Target, the YcgL domain-containing protein AHAT_33570 from Alteromonadaceae, or a domain of it: MFCAVYKSLKKQQTYLYIEKKDDFSPVPASLLELMGAKELVMLVPKRPTKDFASVEINTLEAAFKEQGYYLQLPPPPENYLKQHLAAQAKAKND

Starting antibody Fv: VH: QVQLVQSGAEVKKPGSSVKVSCKASGYTFKYHYMEWVRQAPGQGLEWMGIIIILLRYTDYNQRFKGRVTITADESTSTAYMELSSLRSEDTAVYYCARSNSRIAFALDLWGQGTLVTVSS VL: DIVMTQTPLSLSVTPGQPASISCRSSQSLLDDDGDTDLHWYLQKPGQSPQLLIYEVSNRASGVPDRFSGSGSGTDFTLKISRVEAEDVGVYYCMQNLFGLLTFGQGTKLEIK

Predicted complex (target, then binder):
């Protein structure tokens, strides 16, 4: 098993990735409370190949190593765009 | 309605390429796997490869030696399979099938199939 | 590759009679989670394959209870308790133990 993906039934577009199905022990209790009820939406087996990698897989592996879970939140569309444009403008003026 | 609808039949010359499309509807495309399976006339089923759409990861049956490319477009909920350097033995019906991780990665939904005929 | 061998390759059955199809794998299909990664499909004439049974014995949605699966390790059986005309087609076993799928050769079921 590489990971299990859970959708929050309380928070829209919010997903929790954990390494073992139904093992939420690495996840902070406050985060579990925030998510509320969860639905398993996808299981990802670890494939028996050295080529089991992608940008997305590498991001998950780093998060699992650091904290034992990965939380995916929806980006705030307007806020995210504003932050990116501001960061780009700041970098150019420097 | 939950379905997979594939592009129409194709007639190809040896050495050319074919790209078959598979449009998903009625379910969340990115949270499932898409697999490709072919069936030569009068023959059984042969697995070609898989895409894990959410993780942008592909894997292939080594029998195709890099001739197969599987892609997906999340904005149109469409998967694609491209087979290059076509040979007469590639004449087959090509299926897309959804792999459902919640029922042991069984192929629980199949497209209607796309006949690809390779002839000189 | 895990080789899947079906017997018989063809079978002709009188309606109302039972049918049995055997599938043997070249290695155990027991996975690390304790599940057995063996599935059965039916391809009716002129149609795409359809899932019948997943993980040895679980019927897919809408599959009549006259279909049952059993087995373990390397030896598996699909049974139809009372064959009906709509059961005509080719039956395939499939393994996905390591996510590299292989199918049996198929068993053609015909009505006598």
């Amino acid at each position: 098993m590489f990971c299990a993906v859970y959708k929050s039934l309380k928070k829209q577009q919010t997903y929790l990735y954990i390494e073992k199905k139904d093992d939420f022990s690495p996840v902070p209790a406050s985060l579990l409370e925030l998510m509320g009820a969860k639905e398993l939406v996808m299981l990802v087996p670890k494939r028996p190949t050295k080529d089991f990698a992608s940008v997305e897989i590498n991001t998950l592996e780093a998060a699992f190593k650091e904290q034992g879970y990965y939380l995916q939140l929806p980006p705030p569309p307007e806020n995210y765009l504003k932050q990116h444009l501001a960061a780009q403008a700041k970098a150019k003026n420097d | 309605q939950v379905q997979l609808v594939q592009s129409g039949a194709e007639v190809k010359k040896p050495g050319s390429s074919v790209k078959v499309s598979c449009k998903a509807s009625g379910y969340t495309f990115k949270y499932h796997y898409m697999e490709w399976v072919r069936q030569a006339p009068g023959q059984g089923l042969e697995w070609m490869g898989i895409i894990i759409i959410l993780l942008r990861y592909t894997d292939y049956n080594q029998r195709f030696k890099g001739r197969v490319t599987i892609t997906a477009d999340e904005s149109t909920s469409t998967a694609y399979m491209e087979l290059s350097s076509l040979r007469s033995e590639d004449t087959a019906v090509y299926y897309c099938a959804r792999s459902n991780s919640r029922i042991a990665f069984a192929l629980d939904l199949w497209g209607q199939g796309t006949l690809v005929t390779v002839s000189s | 590759d895990i080789v899947m061998t079906q017997t018989p390759l063809s079978l002709s059955v009188t309606p109302g009679q039972p049918a049995s199809i055997s599938c043997r794998s070249s290695q155990s299909l027991l996975d690390d989670d304790g599940d057995t990664d063996l599935h059965w499909y039916l391809q009716k004439p002129g149609q795409s394959p359809q899932l019948l049974i997943y993980e040895v014995s679980n019927r897919a949605s809408g599959v009549p209870d006259r279909f049952s699966g059993s087995g373990s390790g390397t030896d598996f059986t699909l049974k139809i308790s009372r064959v009906e005309a709509e059961d005509v087609g080719v039956y395939y076993c499939m393994q996905n133990l390591f996510g590299l799928l292989t199918f049996g050769q198929g068993t053609k079921l015909e009505i006598k």

Antibody residues carry H: for the heavy chain or L: for the light chain, and target residues have no prefix. Numbering runs sequentially along each chain rather than following an antibody scheme. All structures and outcomes here come from a prediction model, and real binding may differ.

The site centres on a largely hydrophobic target strand, L40 to V44, and the loop that leads from P45 through R47 to a helix bearing E56, I57 and L60. CDR-H3 lies along the strand, where H:S101 and H:R102 hydrogen-bond to the backbone and H:F105 covers L43 and P45. From CDR-H1, H:Y31 meets Y15 and H:Y33 rests on M42 and P45. CDR-H2 spans strand, loop and helix with H:L54, H:L55 and H:Y57, and forms salt bridges from H:R56 to E56 and from H:D59 to R47. The light chain reaches R47 and P48 through CDR-L3.

The first design makes the swap H:Y57K in CDR-H2 and scores below the start. The tyrosine lies against R47, D51, F52 and I57, a mixed surface that suits a broad ring with a polar tip. Lysine replaces that ring with a thin, flexible chain and brings a positive charge near R47. Either change could hurt, but the modelled complex is too uncertain to say which. The start remains the working design, the one on which new swaps are made.

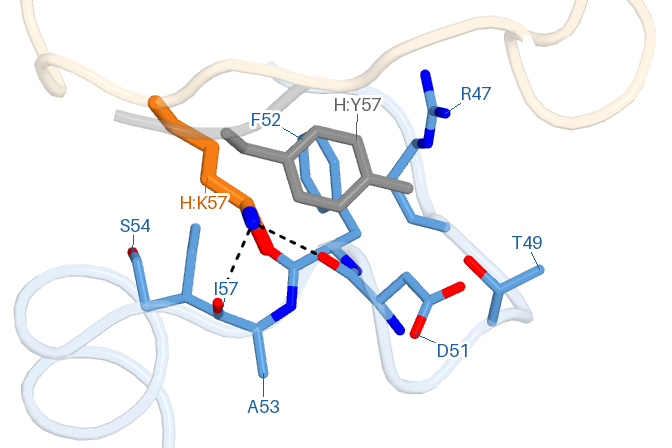
H:Y57K beside R47, D51, F52 and I57, with the old side chain in gray, the new one in orange and target residues in blue. Each close-up shows one of several predicted models, with close polar atoms joined by dashes; the text goes by what most predictions agree on, which may be fewer bonds.

Reversing a charge in CDR-H3 with H:R102E reduces predicted binding. The arginine donates a hydrogen bond to the backbone of L40, whereas the glutamate finds no lasting contact with the target. A carboxylate cannot donate to a backbone carbonyl, which probably accounts for the loss. H:R102 stays.

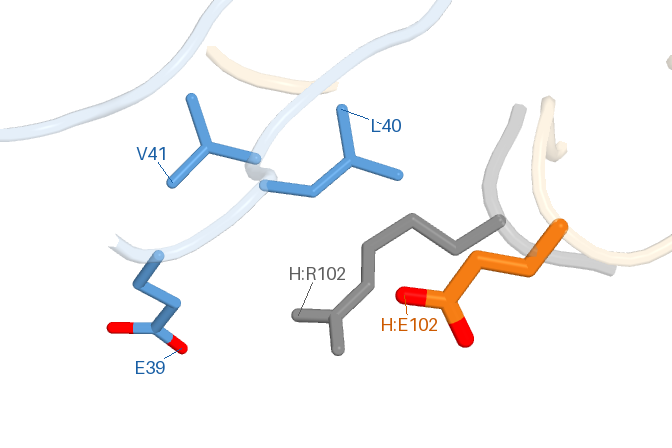
H:R102E with target residues E39, L40 and V41.

With H:L55F in CDR-H2, predicted binding is essentially unchanged. The leucine sits against V44 and I57 while its backbone hydrogen-bonds to S54. Phenylalanine preserves all of this and also reaches F2, E56 and L60. Elsewhere, H:Y31 gains contact with M42 but loses its hydrogen bond to Y15, H:Y33 comes off P45, and H:R56 no longer lies against E56. The patch seems to accept a larger hydrophobe, with gains and losses roughly cancelling. The working design keeps leucine.

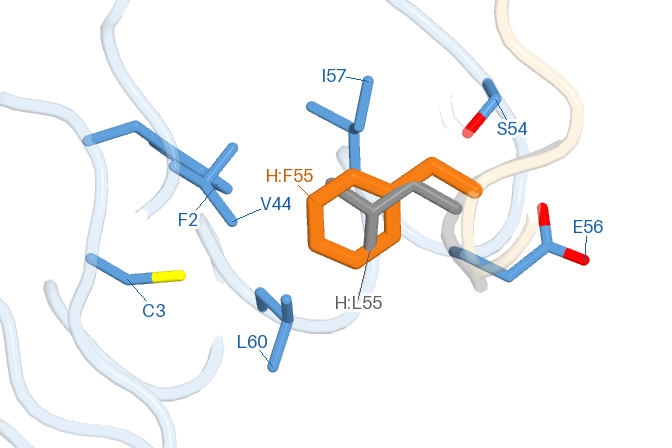
H:L55F among target residues F2, V44, S54, E56, I57 and L60.

Lysine at the same position, H:L55K, scores far below the working design. The leucine's contacts with V44 and I57 give way to a complex that cannot be placed reliably. The likely problem is that an ammonium group would have to shed water to sit among these nonpolar side chains.

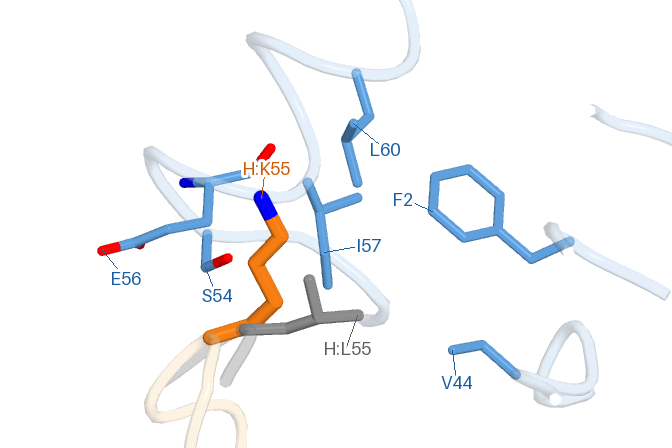
H:L55K laid onto the working design's pose, near F2, V44, E56, I57 and L60.

The swap H:L55Y also sharply reduces predicted binding. There is no trustworthy arrangement to inspect, but the comparison with phenylalanine is informative, since the two differ only by a hydroxyl. A ring is tolerated beside V44 and I57, so the trouble presumably comes from that extra group, which may lack either room or a hydrogen-bond partner.

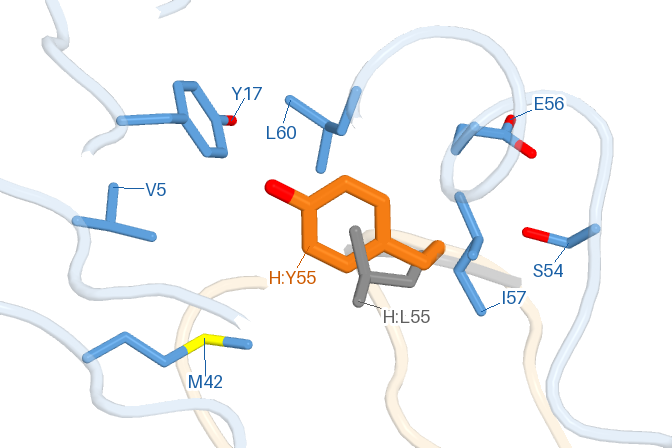
H:L55Y superimposed on the working design's pose, with V5, Y17, M42, I57 and L60.

In CDR-H3, H:S101G scores far below the working design. The serine nestles against L43 and hydrogen-bonds to its backbone, a good use of a short polar side chain beside a strand. Glycine removes that side chain and makes the loop more flexible. Both effects may contribute, though the variant's position on the target is too doubtful to separate them. The serine is retained.

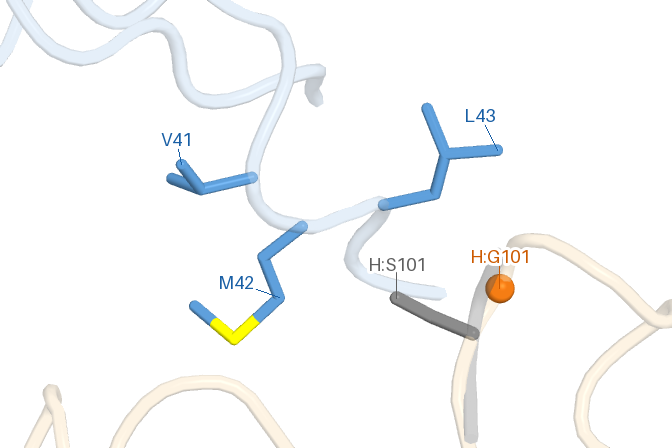
H:S101G next to target strand residues V41, M42 and L43.

Back in CDR-H2, H:L55T leaves predicted binding greatly reduced, with no dependable model of the complex. Threonine is shorter than leucine, branches close to the backbone and carries a hydroxyl, so it probably covers V44 and I57 poorly. Taken with the lysine, tyrosine and phenylalanine designs, this suggests that the position needs a sizeable, wholly nonpolar side chain.

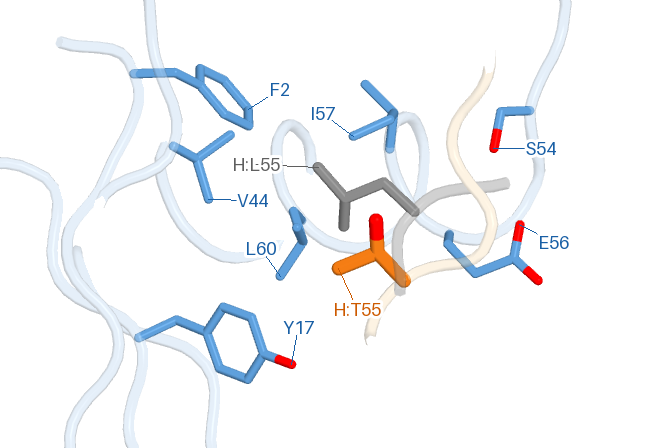
H:L55T with F2, Y17, V44, I57 and L60 of the target.

The design carrying H:Y57R scores below the working design. Arginine has a flat guanidinium group that can sometimes stand in for a ring, but here it yields no convincing placement to compare with the tyrosine's fit against R47, D51, F52 and I57. As with lysine, losing the aromatic surface is a plausible cause, and the tyrosine stays.

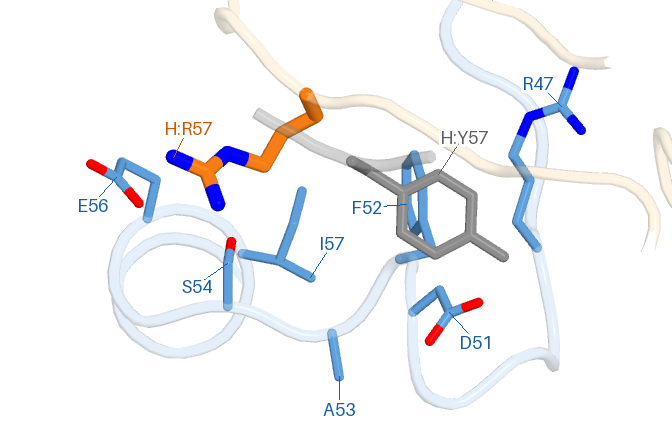
H:Y57R on the starting design, beside R47, D51, F52 and I57.

Introducing an acid in CDR-H2 with H:I50D leaves predicted binding about the same. The isoleucine only grazes R47, whereas the aspartate forms a salt bridge with it. However, R47 gives up its salt bridge to H:D59 and its hydrogen bond to the backbone of L:G99, and H:R56 loses its packing against E56. R47 appears to be changing partners for no net gain, and the swap is not carried forward.

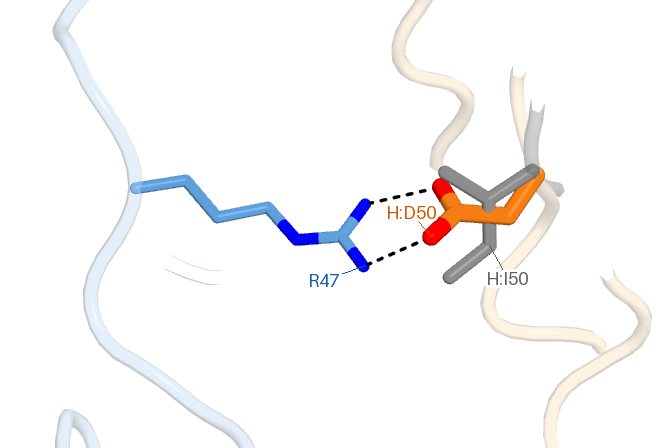
H:I50D and target residue R47.

In CDR-L3, L:N96S improves predicted binding. Neither asparagine nor serine makes a consistent contact with the target, so the effect looks indirect. Nearby L:L100 now settles against R47 and P48, while H:F105 loses contact with L43. The smaller residue may let the light-chain loop sit differently, although the contacts alone do not establish why the design gains. This becomes the working design.

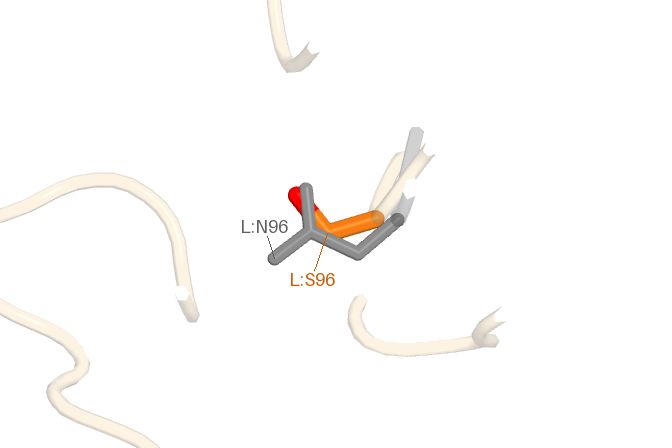
L:N96S, with no target residue close enough to be drawn.

On that background, H:L54Y scores far below the working design. This CDR-H2 leucine leans on M42, a simple pairing of nonpolar side chains. With tyrosine the model finds no reliable way to seat the antibody. A longer, rigid side chain with a polar end may not fit there, but one swap cannot distinguish size from polarity. Leucine is kept.

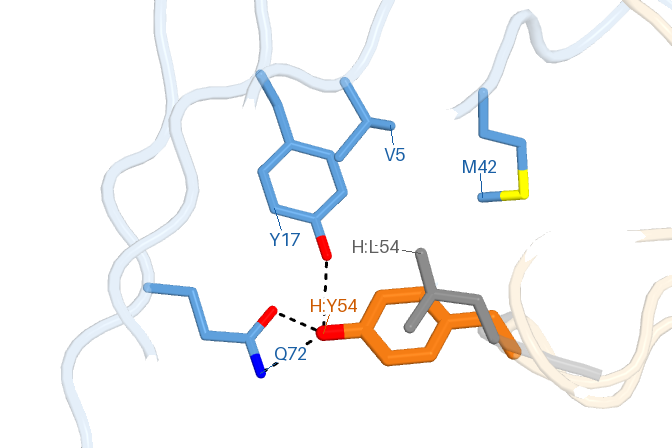
H:L54Y among target residues V5, Y17, M42 and Q72.

When H:Y57R is made again, now alongside L:N96S, predicted binding is strongly reduced. This time the contacts can be read. The arginine touches S54 and I57 but abandons the tyrosine's contacts with R47, D51 and F52. Its neighbour H:R56 also loses both its packing and its salt bridge with E56. The ring may therefore help to position the adjoining part of CDR-H2 as well as covering the target loop.

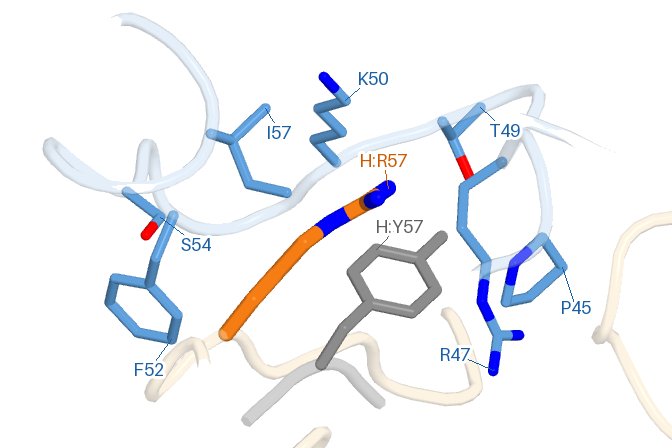
H:Y57R on the L:N96S background, with R47, F52, S54 and I57.

An uncharged replacement, H:Y57M, likewise scores far below the working design. Of the tyrosine's partners, methionine retains only I57. H:R56 again lets go of E56, and H:L55 comes away from I57. Positive charge thus cannot be the whole explanation at this position. Lysine, arginine and methionine all lack tyrosine's broad, rigid ring, which is the simplest reading of their shared result. H:Y57 remains.

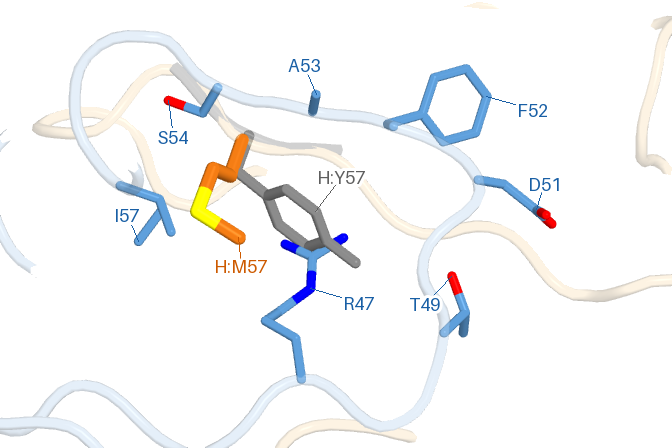
H:Y57M beside target residues R47, D51, F52 and I57.

The CDR-L3 swap L:F98T reduces predicted binding. In the working design, the phenylalanine lies against P48 and its backbone hydrogen-bonds to R47. Threonine only brushes those residues, and L:L100 loses its contact with R47 too. Aromatic rings pair well with proline, and threonine is probably too small to offer a similar surface. The phenylalanine stays.

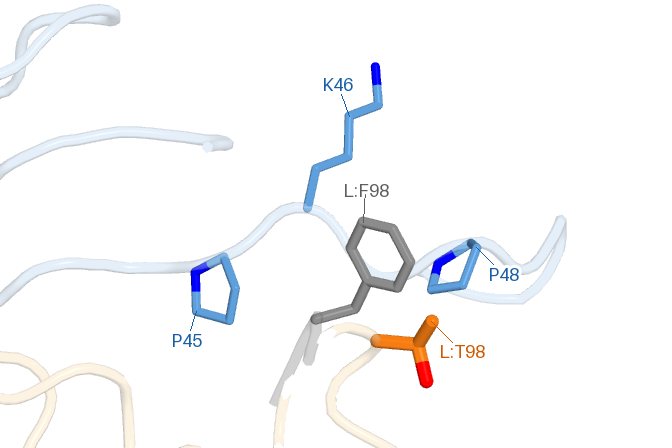
L:F98T near target loop residues P45, K46 and P48.

Further along that loop, L:L100P scores above the working design. The leucine contacts R47 and P48, whereas the proline rests on T49, and the surrounding interface rearranges. R47 leaves H:Y57 and its salt bridge with H:D59 to pair with H:E35. H:I52 gains contact with P45 and H:L55 with F2, while H:Y33 loses its hydrogen bond to the L43 backbone. Proline restricts the backbone and takes up less room, which may let the target loop seat better between the two chains. No single new contact can be credited. The working design now carries L:N96S and L:L100P.

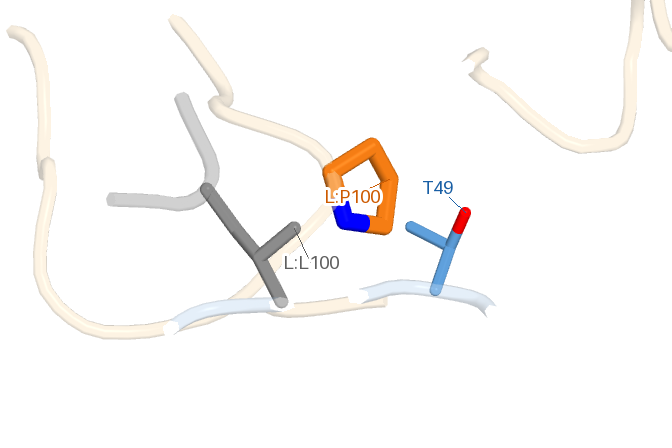
L:L100P beside T49, with the previous binder laid onto the new pose.

Shortening a CDR-H1 side chain with H:Y33S improves predicted binding. The tyrosine lies on M42 and P45, which serine scarcely reaches, so the gain appears to come from its neighbours. H:I52 now meets V44, and H:L55 extends to L60. H:S101 exchanges a backbone-to-backbone hydrogen bond with L43 for one from its side chain. It also loses contact with M42, as H:F105 does with M1. Having already lost its own hydrogen bond, the tyrosine may have been acting as a spacer that kept CDR-H2 from settling onto the hydrophobic patch. The swap is kept.

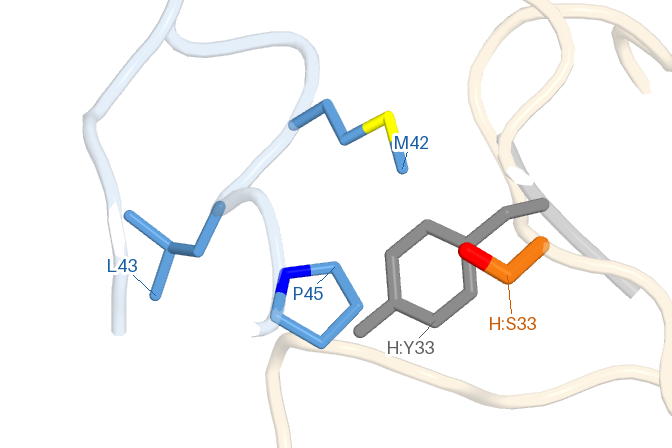
H:Y33S with target residues M42, L43 and P45.

The best design overall combines L:N96S, L:L100P and H:Y33S. It scores far above the start, and its interface is predicted with confidence.

Final sequence: VH: QVQLVQSGAEVKKPGSSVKVSCKASGYTFKYHSMEWVRQAPGQGLEWMGIIIILLRYTDYNQRFKGRVTITADESTSTAYMELSSLRSEDTAVYYCARSNSRIAFALDLWGQGTLVTVSS VL: DIVMTQTPLSLSVTPGQPASISCRSSQSLLDDDGDTDLHWYLQKPGQSPQLLIYEVSNRASGVPDRFSGSGSGTDFTLKISRVEAEDVGVYYCMQSLFGPLTFGQGTKLEIK

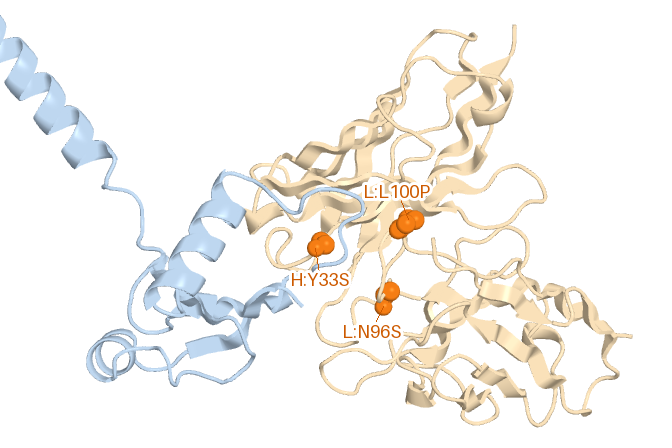
The whole final complex, with the target in pale blue, the binder in pale orange and the side chains changed by H:Y33S, L:N96S and L:L100P as orange spheres.

For this target, the predictions favor a binder built around a hydrophobic CDR-H2. H:L55 lies among F2, V44, I57 and L60 and needs a substantial nonpolar side chain, with leucine and phenylalanine about equal and lysine, threonine and tyrosine all to be avoided. H:L54 does much better against M42 as leucine than as tyrosine, and H:I52 adds cover over V44 and P45. H:Y57, which ends up against K50, F52, A53 and I57, is best left as tyrosine, since flexible replacements score lower whether charged or neutral.

Around that core, the predictions favor hydrogen-bond donors facing the target strand, H:S101 for the backbone of L43 and H:R102 for that of L40, and disfavor removing either. H:Y31 and H:F105 supply aromatic contacts, though neither is varied here. Complementary charges pair H:R56 with E56 and H:E35 with R47, but an extra acid that merely draws R47 from existing partners brings no predicted benefit.

In CDR-L3, phenylalanine is preferred to threonine at L:98 in the background tested, along with serine at L:96 and proline at L:100. With those in place, serine is preferred to tyrosine at H:33. These smaller residues make little contact themselves, so the predictions seem to favor keeping the main hydrophobic and backbone contacts intact while trimming nearby bulk that may keep them from seating fully.